Shaping a minibinder against a Micrococcaceae thioesterase family protein

An arginine stands out from a loop of our target, a thioesterase family protein from Micrococcaceae, beside strands bearing leucine, valine and serine. What should a 64-residue minibinder offer such a surface? Every structure here, and every verdict on whether binding rises, falls or holds, is computed rather than measured.

The target: MSPVSTNSSHGVSTTVQIHLRWGDMDAYGHVNNVQIVRLMEEARVLAFGTPSGTGAPESEDQPEVAAPIDLISSVPEGVLTLISEHTVRYRRQLPYRRQPVPVRLQITKVKAAAIEVGYEFIDPVTAEVAVTASSTMVFVDAESGRPVRLNDEQKARLHG

The starting binder: HDPEYDRLMRIYNQKMEAHLRPVRRFVAAVDAGSSDAKKQRISDQAAAAWKIPMAQKRKVEAHQ

Predicted structure:
């Protein structure tokens, strides 16, 4: 199984599985619009990984799992990733689903100083796209706050 | 629940948003192929804007 794929439209993509919580629902049993931004963050963690490399003892219950898209390791040490913008389009109501919701993430644009990430939330029952979204990620030096440019190798890695 | 923490965090978040403005302008300047001098000026603006939220972050941390 390959957790990472490229499609004919653009860059590297992967699909992650997001479990809904009843507390995410509005009064009508549909995913609260505000909670979509939280779920987008969850999806990014699953797709890109967390910054924690593990030297954890072998007594850990969970094995180290490589992220499907290796964005974090492409960012130099001492560089922070910030979100400068989200855009969300609510296409259909997404009811509470006991099954995980597939969320497809794709790096849709790689710019010299930013990347754009696209999201599709797919209703696991109807197979229809319920929400589409995008995020603009920017990079800054953690000490100075200065914007950081991606070099040609980093950009090539994200194009797929 | 903690009104002073909430106040300090609100100021921090305002100052972080102010930092994102020159960062967005830098990205646009790079995309437009702007001069090195212009890109450097915008980078300097981002660095200046960063100092304020970092000072405010220290106040939030000291409150806890």
């Amino acid at each position: 199984m390959s957790p990472v794929s490229t499609n004919s439209s653009h860059g590297v993509s992967t699909t992650v599985q997001i479990h809904l919580r009843w507390g995410d629902m509005d009064a009508y049993g549909h995913v609260n619009n505000v909670q979509i931004v939280r779920l987008m963050e969850e999806a990014r963690v699953l797709a890109f990984g967390t910054p924690s490399g593990t030297g954890a003892p072998e007594s850990e219950d969970q094995p180290e799992v490589a992220a499907p898209i290796d964005l974090i390791s492409s960012v130099p040490e001492g560089v922070l990733t910030l979100i400068s913008e989200h855009t969300v389009r609510y296409r259909r109501q997404l009811p509470y689903r006991r099954q995980p919701v597939p969320v497809r993430l794709q790096i849709t644009k790689v710019k010299a100083a930013a990347i754009e990430v696209g999201y599709e939330f797919i209703d696991p029952v109807t197979a229809e796209v319920a929400v589409t979204a995008s995020s603009t990620m920017v990079f800054v030096d953690a000490e100075s706050g200065r914007p950081v440019r991606l070099n040609d190798e980093q950009k090539a890695r994200l194009h797929g | 629940h903690d009104p002073e923490y909430d106040r300090l965090m609100r100021i921090y978040n305002q100052k972080m948003e102010a930092h994102l403005r020159p960062v967005r302008r830098f990205v646009a300047a790079v995309d437009a192929g702007s001069s090195d001098a212009k890109k450097q000026r915008i980078s300097d603006q981002a660095a200046a804007a960063w100092k304020i939220p970092m000072a405010q972050k220290r106040k939030v941390e000291a409150h806890q």

Substitutions are always in the binder, and residues numbered 80 or above are always the target's. The binder's first helix lays L20, V23 and R24 across the strands and F26 among the loops. Its second brings S43, D44 and A47 to that arginine, R146, and W50 to the loop just before it. Each round modifies the incumbent, the best design so far, and is compared with it.

Assume L20W and Q40R are introduced. Is binding predicted to drop? Yes, sharply. Tryptophan keeps leucine's contacts with L82 and S84 and adds I83 and V138, but R24 loses its hold on S84, perhaps crowded out. Q40 only grazed R146, and R40 finds no steady partner.

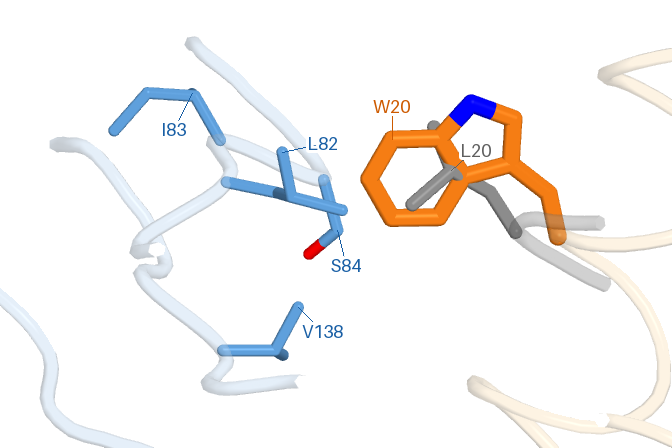
L20W beside L82, I83, S84 and V138, with the old side chain gray, the new one orange and target residues blue. Dashes in these pictures mark polar contacts in a single prediction; the discussion ignores those that don't recur across predictions.

Would a variant with R24Y, F26M and W50T be a stronger or a weaker candidate? Far weaker, it seems, with no reliable placement on the target. The original residues held S84, the A113/P147/R149 patch and the A142–G145 loop, so widely spaced supports change together.

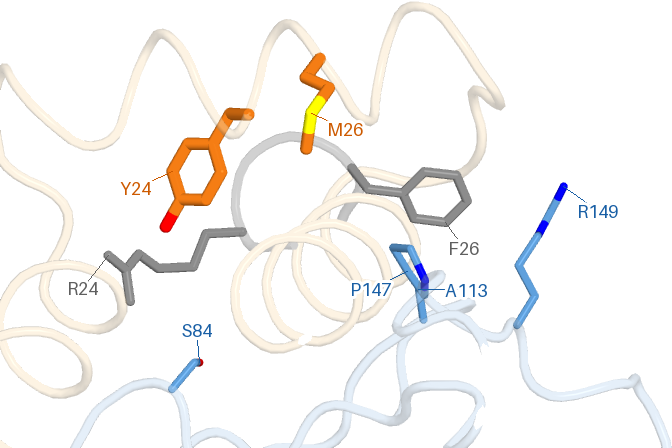
F26M and R24Y, laid onto the earlier pose, with S84, A113, P147 and R149.

Do V23L and W50F favour binding or disfavour it? They disfavour it, in the prediction. L23 adds P147 to valine's V138 and V140, while L20 loses S84. Phenylalanine still rests against the loop but gives up L80 and, lacking tryptophan's ring NH, the hydrogen bonds to the A142 and E143 backbone.

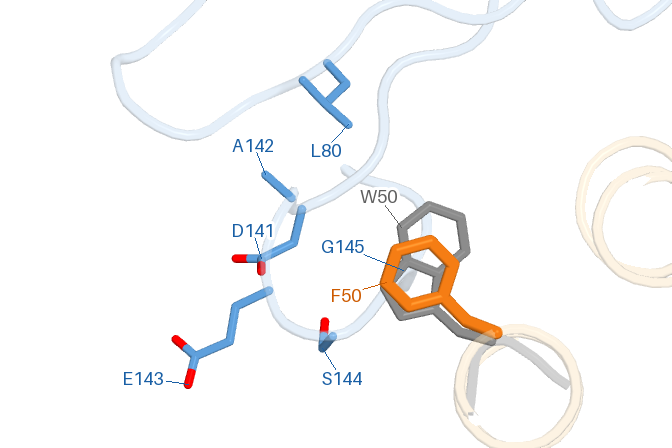
W50F beside L80 and the stretch from D141 to G145.

Suppose we make R24L and W50R. Is binding expected to fall? Yes, a long way. Leucine touches S84 but cannot hydrogen-bond to its backbone as arginine did. R50 keeps the bond to A142 yet loses E143 and L80, suggesting that a donor alone cannot replace the broad ring.

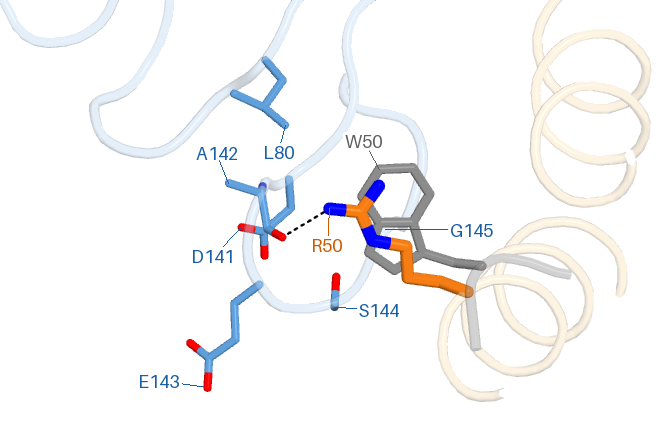
W50R with L80, A142, E143, S144 and G145.

Would V30E with D44S make a stronger or a weaker candidate? Neither; it seems equivalent, so the starting design stays. V30 hardly reached A112 and R149, whereas glutamate lies against both and forms a salt bridge with R149. S44 trades the R146 salt bridge for a hydrogen bond. Gain and loss may cancel.

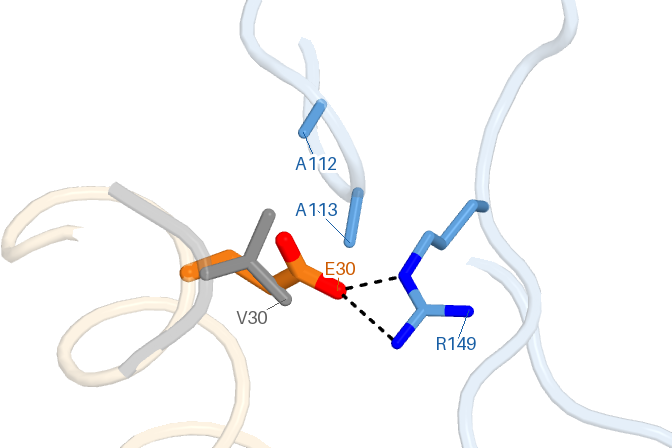
V30E near A112, A113 and R149.

Do L20S, F26E and Q40E favour binding? They are predicted to disfavour it heavily, and no trustworthy pose emerges. Q40 was peripheral, but L20 covered L82 and S84, and F26 the patch around P147. Making both polar plausibly removes too much greasy surface.

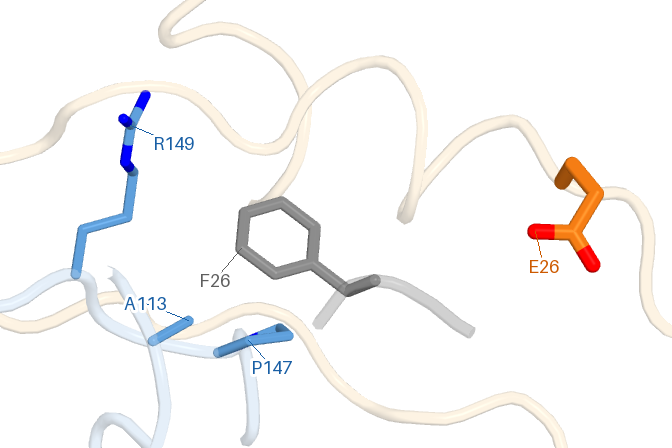
F26E, overlaid on the earlier pose, with A113, P147 and R149.

Assume H19F, F26W and A48P go in. Is binding predicted to drop? No, it is predicted to rise, and all three pass into the new incumbent. F19 exchanges histidine's hydrogen bond to the G145 backbone for nonpolar contact with V140 and G145. The larger W26 keeps A113, P147 and R149 and reaches V148. Position 48 has no steady contact either way. Fuller coverage may explain the gain, though we cannot credit any one substitution.

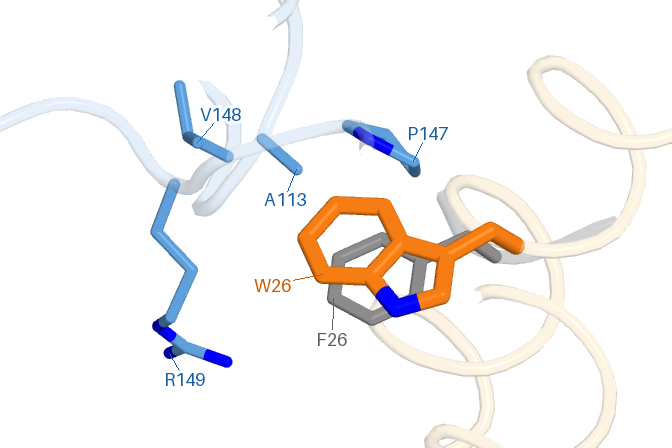
F26W among A113, P147, V148 and R149.

Would R24Q with D44R be stronger or weaker? Much weaker, by prediction. Glutamine preserves arginine's contacts with S84, which points suspicion at position 44. There a positive charge replaces the salt-bridge partner of R146, and that arginine also loses A47 and its backbone hydrogen bond with S43.

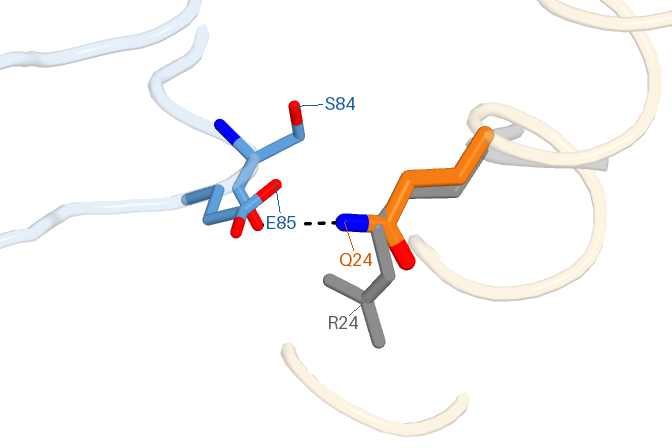
R24Q beside S84 and E85.

Do F19Y, V23L and W50F help or hinder modelled binding? They hinder it greatly. Tyrosine gains L82 and a hydrogen bond to G145 but leaves V140. L23 again reaches P147, and F50 again forfeits L80 and hydrogen bonding to the loop. W26 also slips off V148.

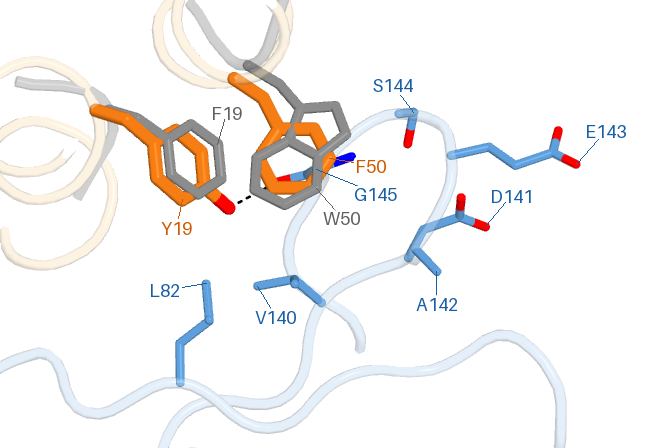
W50F and F19Y with L82, V140 and the stretch from D141 to G145.

Now take F19Y, Q40N and D44S. Is binding predicted to drop? Yes, steeply, leaving no dependable pose. Q40 only skimmed R146, and S44 was tolerated earlier, albeit alongside E30. That casts some suspicion on adding a hydroxyl where F19 meets V140 and G145.

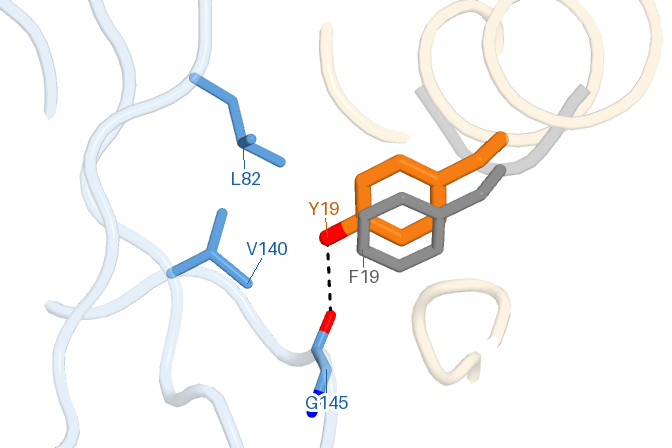
F19Y near L82, V140 and G145.

Would F19L, V23L and R24K give a stronger or a weaker candidate? Far weaker, it seems, and the complex cannot be modelled with confidence. Each swap looks mild, but together they reshape the face covering V138, V140 and S84, probably spoiling its fit.

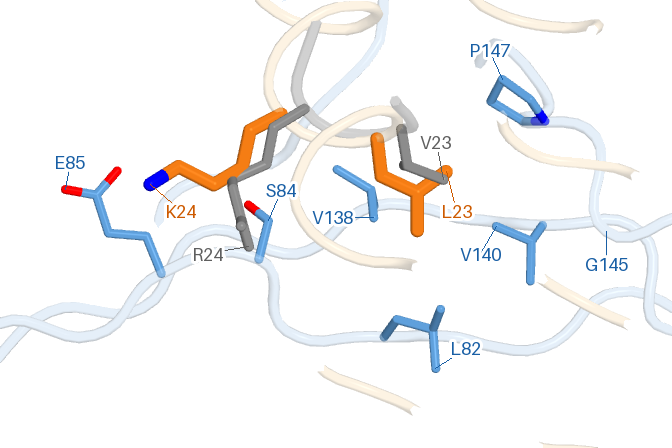
V23L and R24K with S84, V138, V140 and P147.

Do W26Y, V30I and Q40E favour binding? The prediction goes strongly against them. Tyrosine retains A113 and P147 but not V148 or R149, so the smaller ring may underfill this patch. I30 meets R149 more fully than valine did, while E40 loses even glutamine's faint contact with R146.

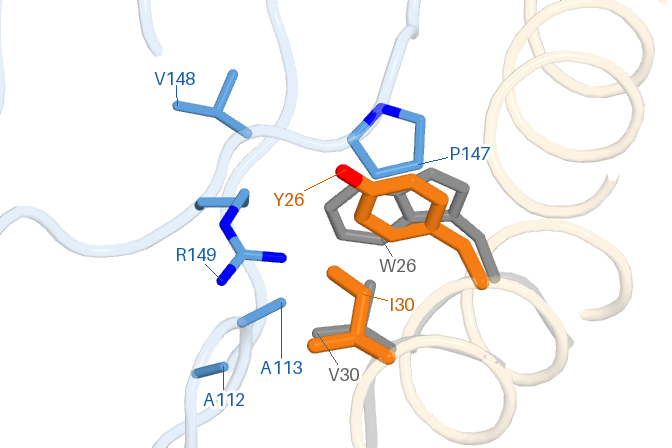
W26Y and V30I near A113, P147, V148 and R149.

Assume F19E, S43E and A47S are introduced. Is binding expected to weaken? Yes, greatly. E43 replaces serine's hydrogen bonds to R146 with a salt bridge, and S47 touches G145 as well as R146. But E19 abandons V140 and G145, perhaps because a charge suits them poorly, and the pose shifts, bringing the binder's N-terminal end against the target's V34 and Q35.

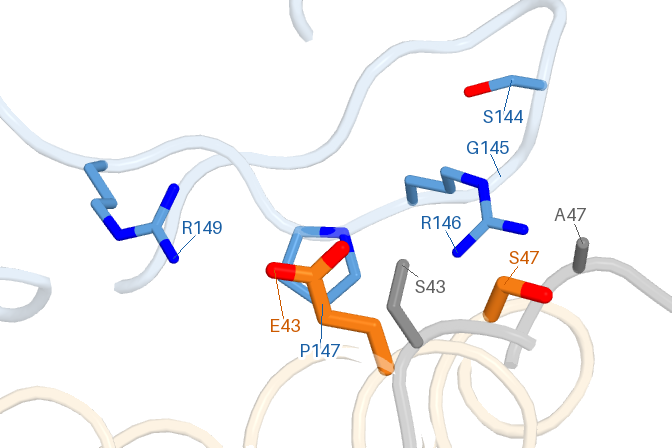
A47S and S43E beside G145, R146 and P147.

Would V23L with A47E be stronger or weaker? Much weaker, the model suggests. Glutamate adds S144 and a salt bridge to alanine's simple contact with R146, and L23 adds P147. Yet F19 loses V140, W26 loses V148 and V27 loses A113. Extra bulk may be nudging the neighbours out of place.

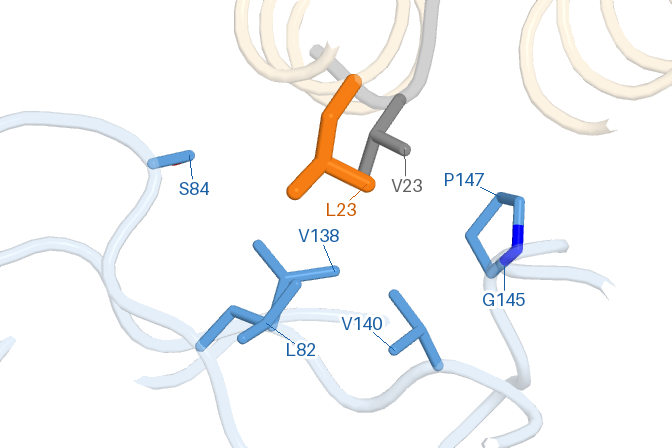
V23L among L82, V138, V140 and P147.

Do R24K, V27A and S43R favour binding or disfavour it? They disfavour it markedly, by prediction. Lysine touches S84 without arginine's backbone hydrogen bond, while A27 still meets A113. R43 bonds to the P147 backbone but puts a positive charge beside R146, which serine had hydrogen-bonded, so repulsion may contribute.

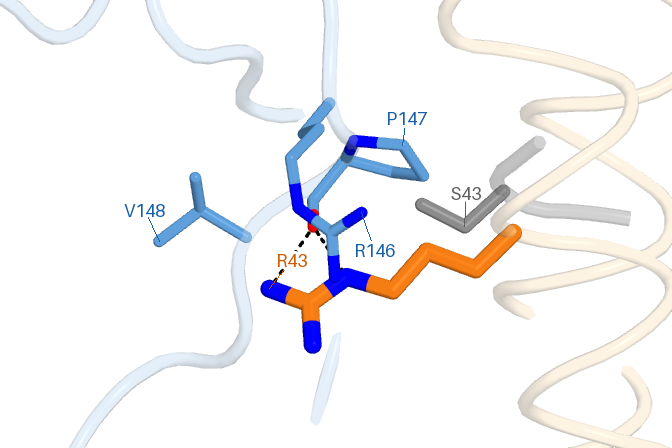
S43R next to R146, P147 and V148.

Suppose K15H and P53A are made. Is binding predicted to drop? No, it is predicted to improve, and both enter the incumbent. Neither position touches the target steadily, before or after, and the only new contact is F19 with L82. Removing a proline may steady the second helix, but the contacts do not really explain this.

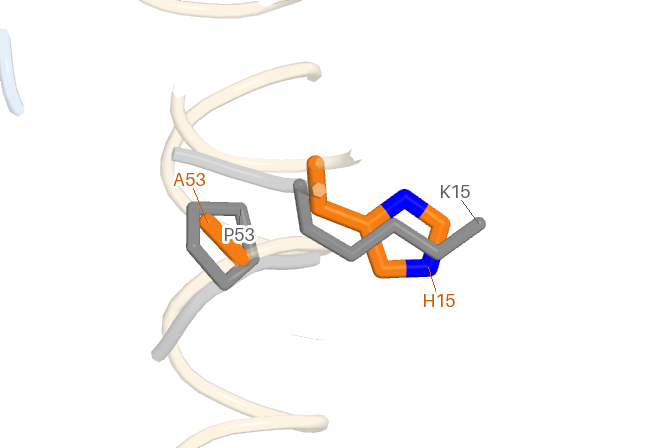
K15H and P53A, with no target residue close enough to be drawn.

Would S43D, D44W and W50L yield a stronger or a weaker candidate? Far weaker, it seems, with no convincing pose. The serine and aspartate that held R146 are replaced along with the ring that hydrogen-bonded to A142 and E143, likely leaving the second helix little grip.

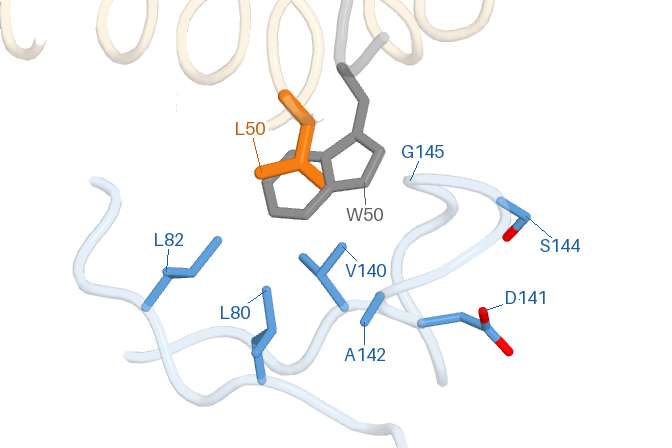
W50L near L80, A142, S144 and G145.

Do F19T, R24A and V30E favour binding? No, the computed loss is large. Threonine leaves L82, V140 and G145, and alanine scarcely reaches S84, so shortening both probably loosens the first helix. E30 meets A112 instead of valine's A113, this time without a salt bridge to R149.

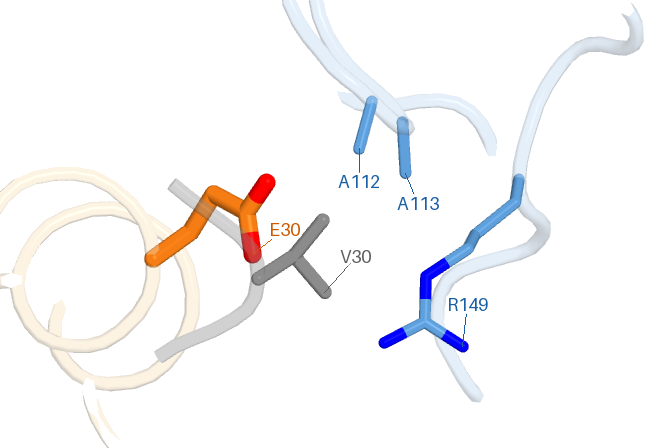
V30E with A112, A113 and R149.

Assume F19H and A32N are introduced. Is binding predicted to drop? No, it is predicted to stay level, and the incumbent remains. Histidine gives up phenylalanine's nonpolar contacts but restores the hydrogen bond to G145, while M16 and L20 take up L82. Position 32 has no steady contact either way. Phenylalanine may therefore not have driven the earlier gain.

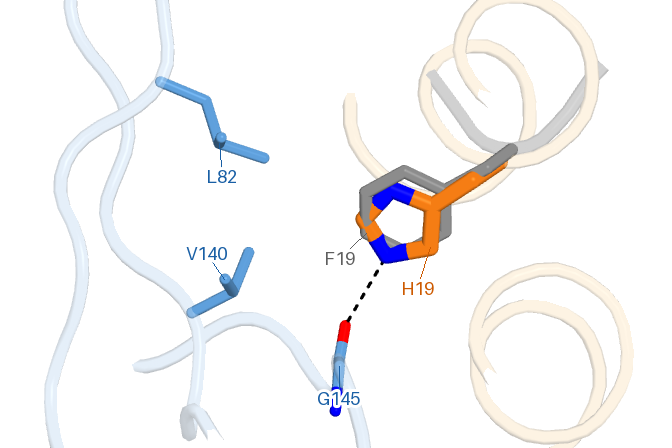
F19H beside L82, V140 and G145.

The best design overall carries K15H, H19F, F26W, A48P and P53A. It has a confidently modelled interface and is predicted to bind far better than the start.

Its sequence: HDPEYDRLMRIYNQHMEAFLRPVRRWVAAVDAGSSDAKKQRISDQAAPAWKIAMAQKRKVEAHQ

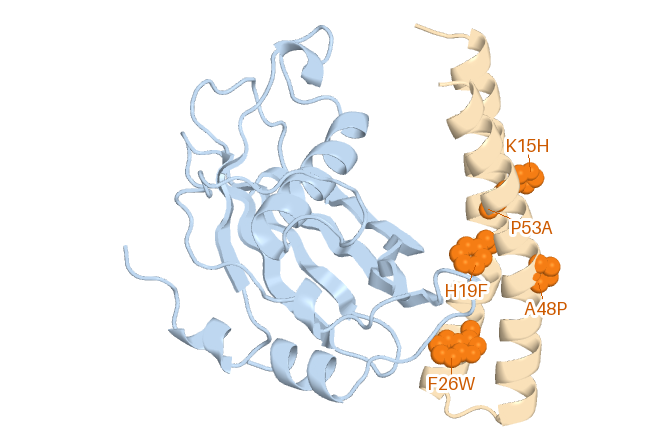
The whole final complex, target pale blue and binder pale orange, with side chains that differ from the start as orange spheres.

So what does this target want? Since substitutions always came in groups, each preference is an inference. On the binder's first helix, the predictions favour phenylalanine or histidine at 19 by G145, leucine at 20 and compact valine at 23 over the strands, arginine at 24 bonding to the S84 backbone, and a large aromatic, preferably tryptophan, at 26 across A113 and P147–R149. V27 and V30 rest on A113, and D31 pairs with K111.

On the second helix, they favour tryptophan at 50, supplying both a broad ring and a donor for the loop backbone, and small residues around R146: serine at 43, aspartate at 44 and alanine at 47. They argue against positive charge beside R146, acidic residues at 19 or 26, extra bulk at 20 or 23, and any new contact bought by displacing those already in place.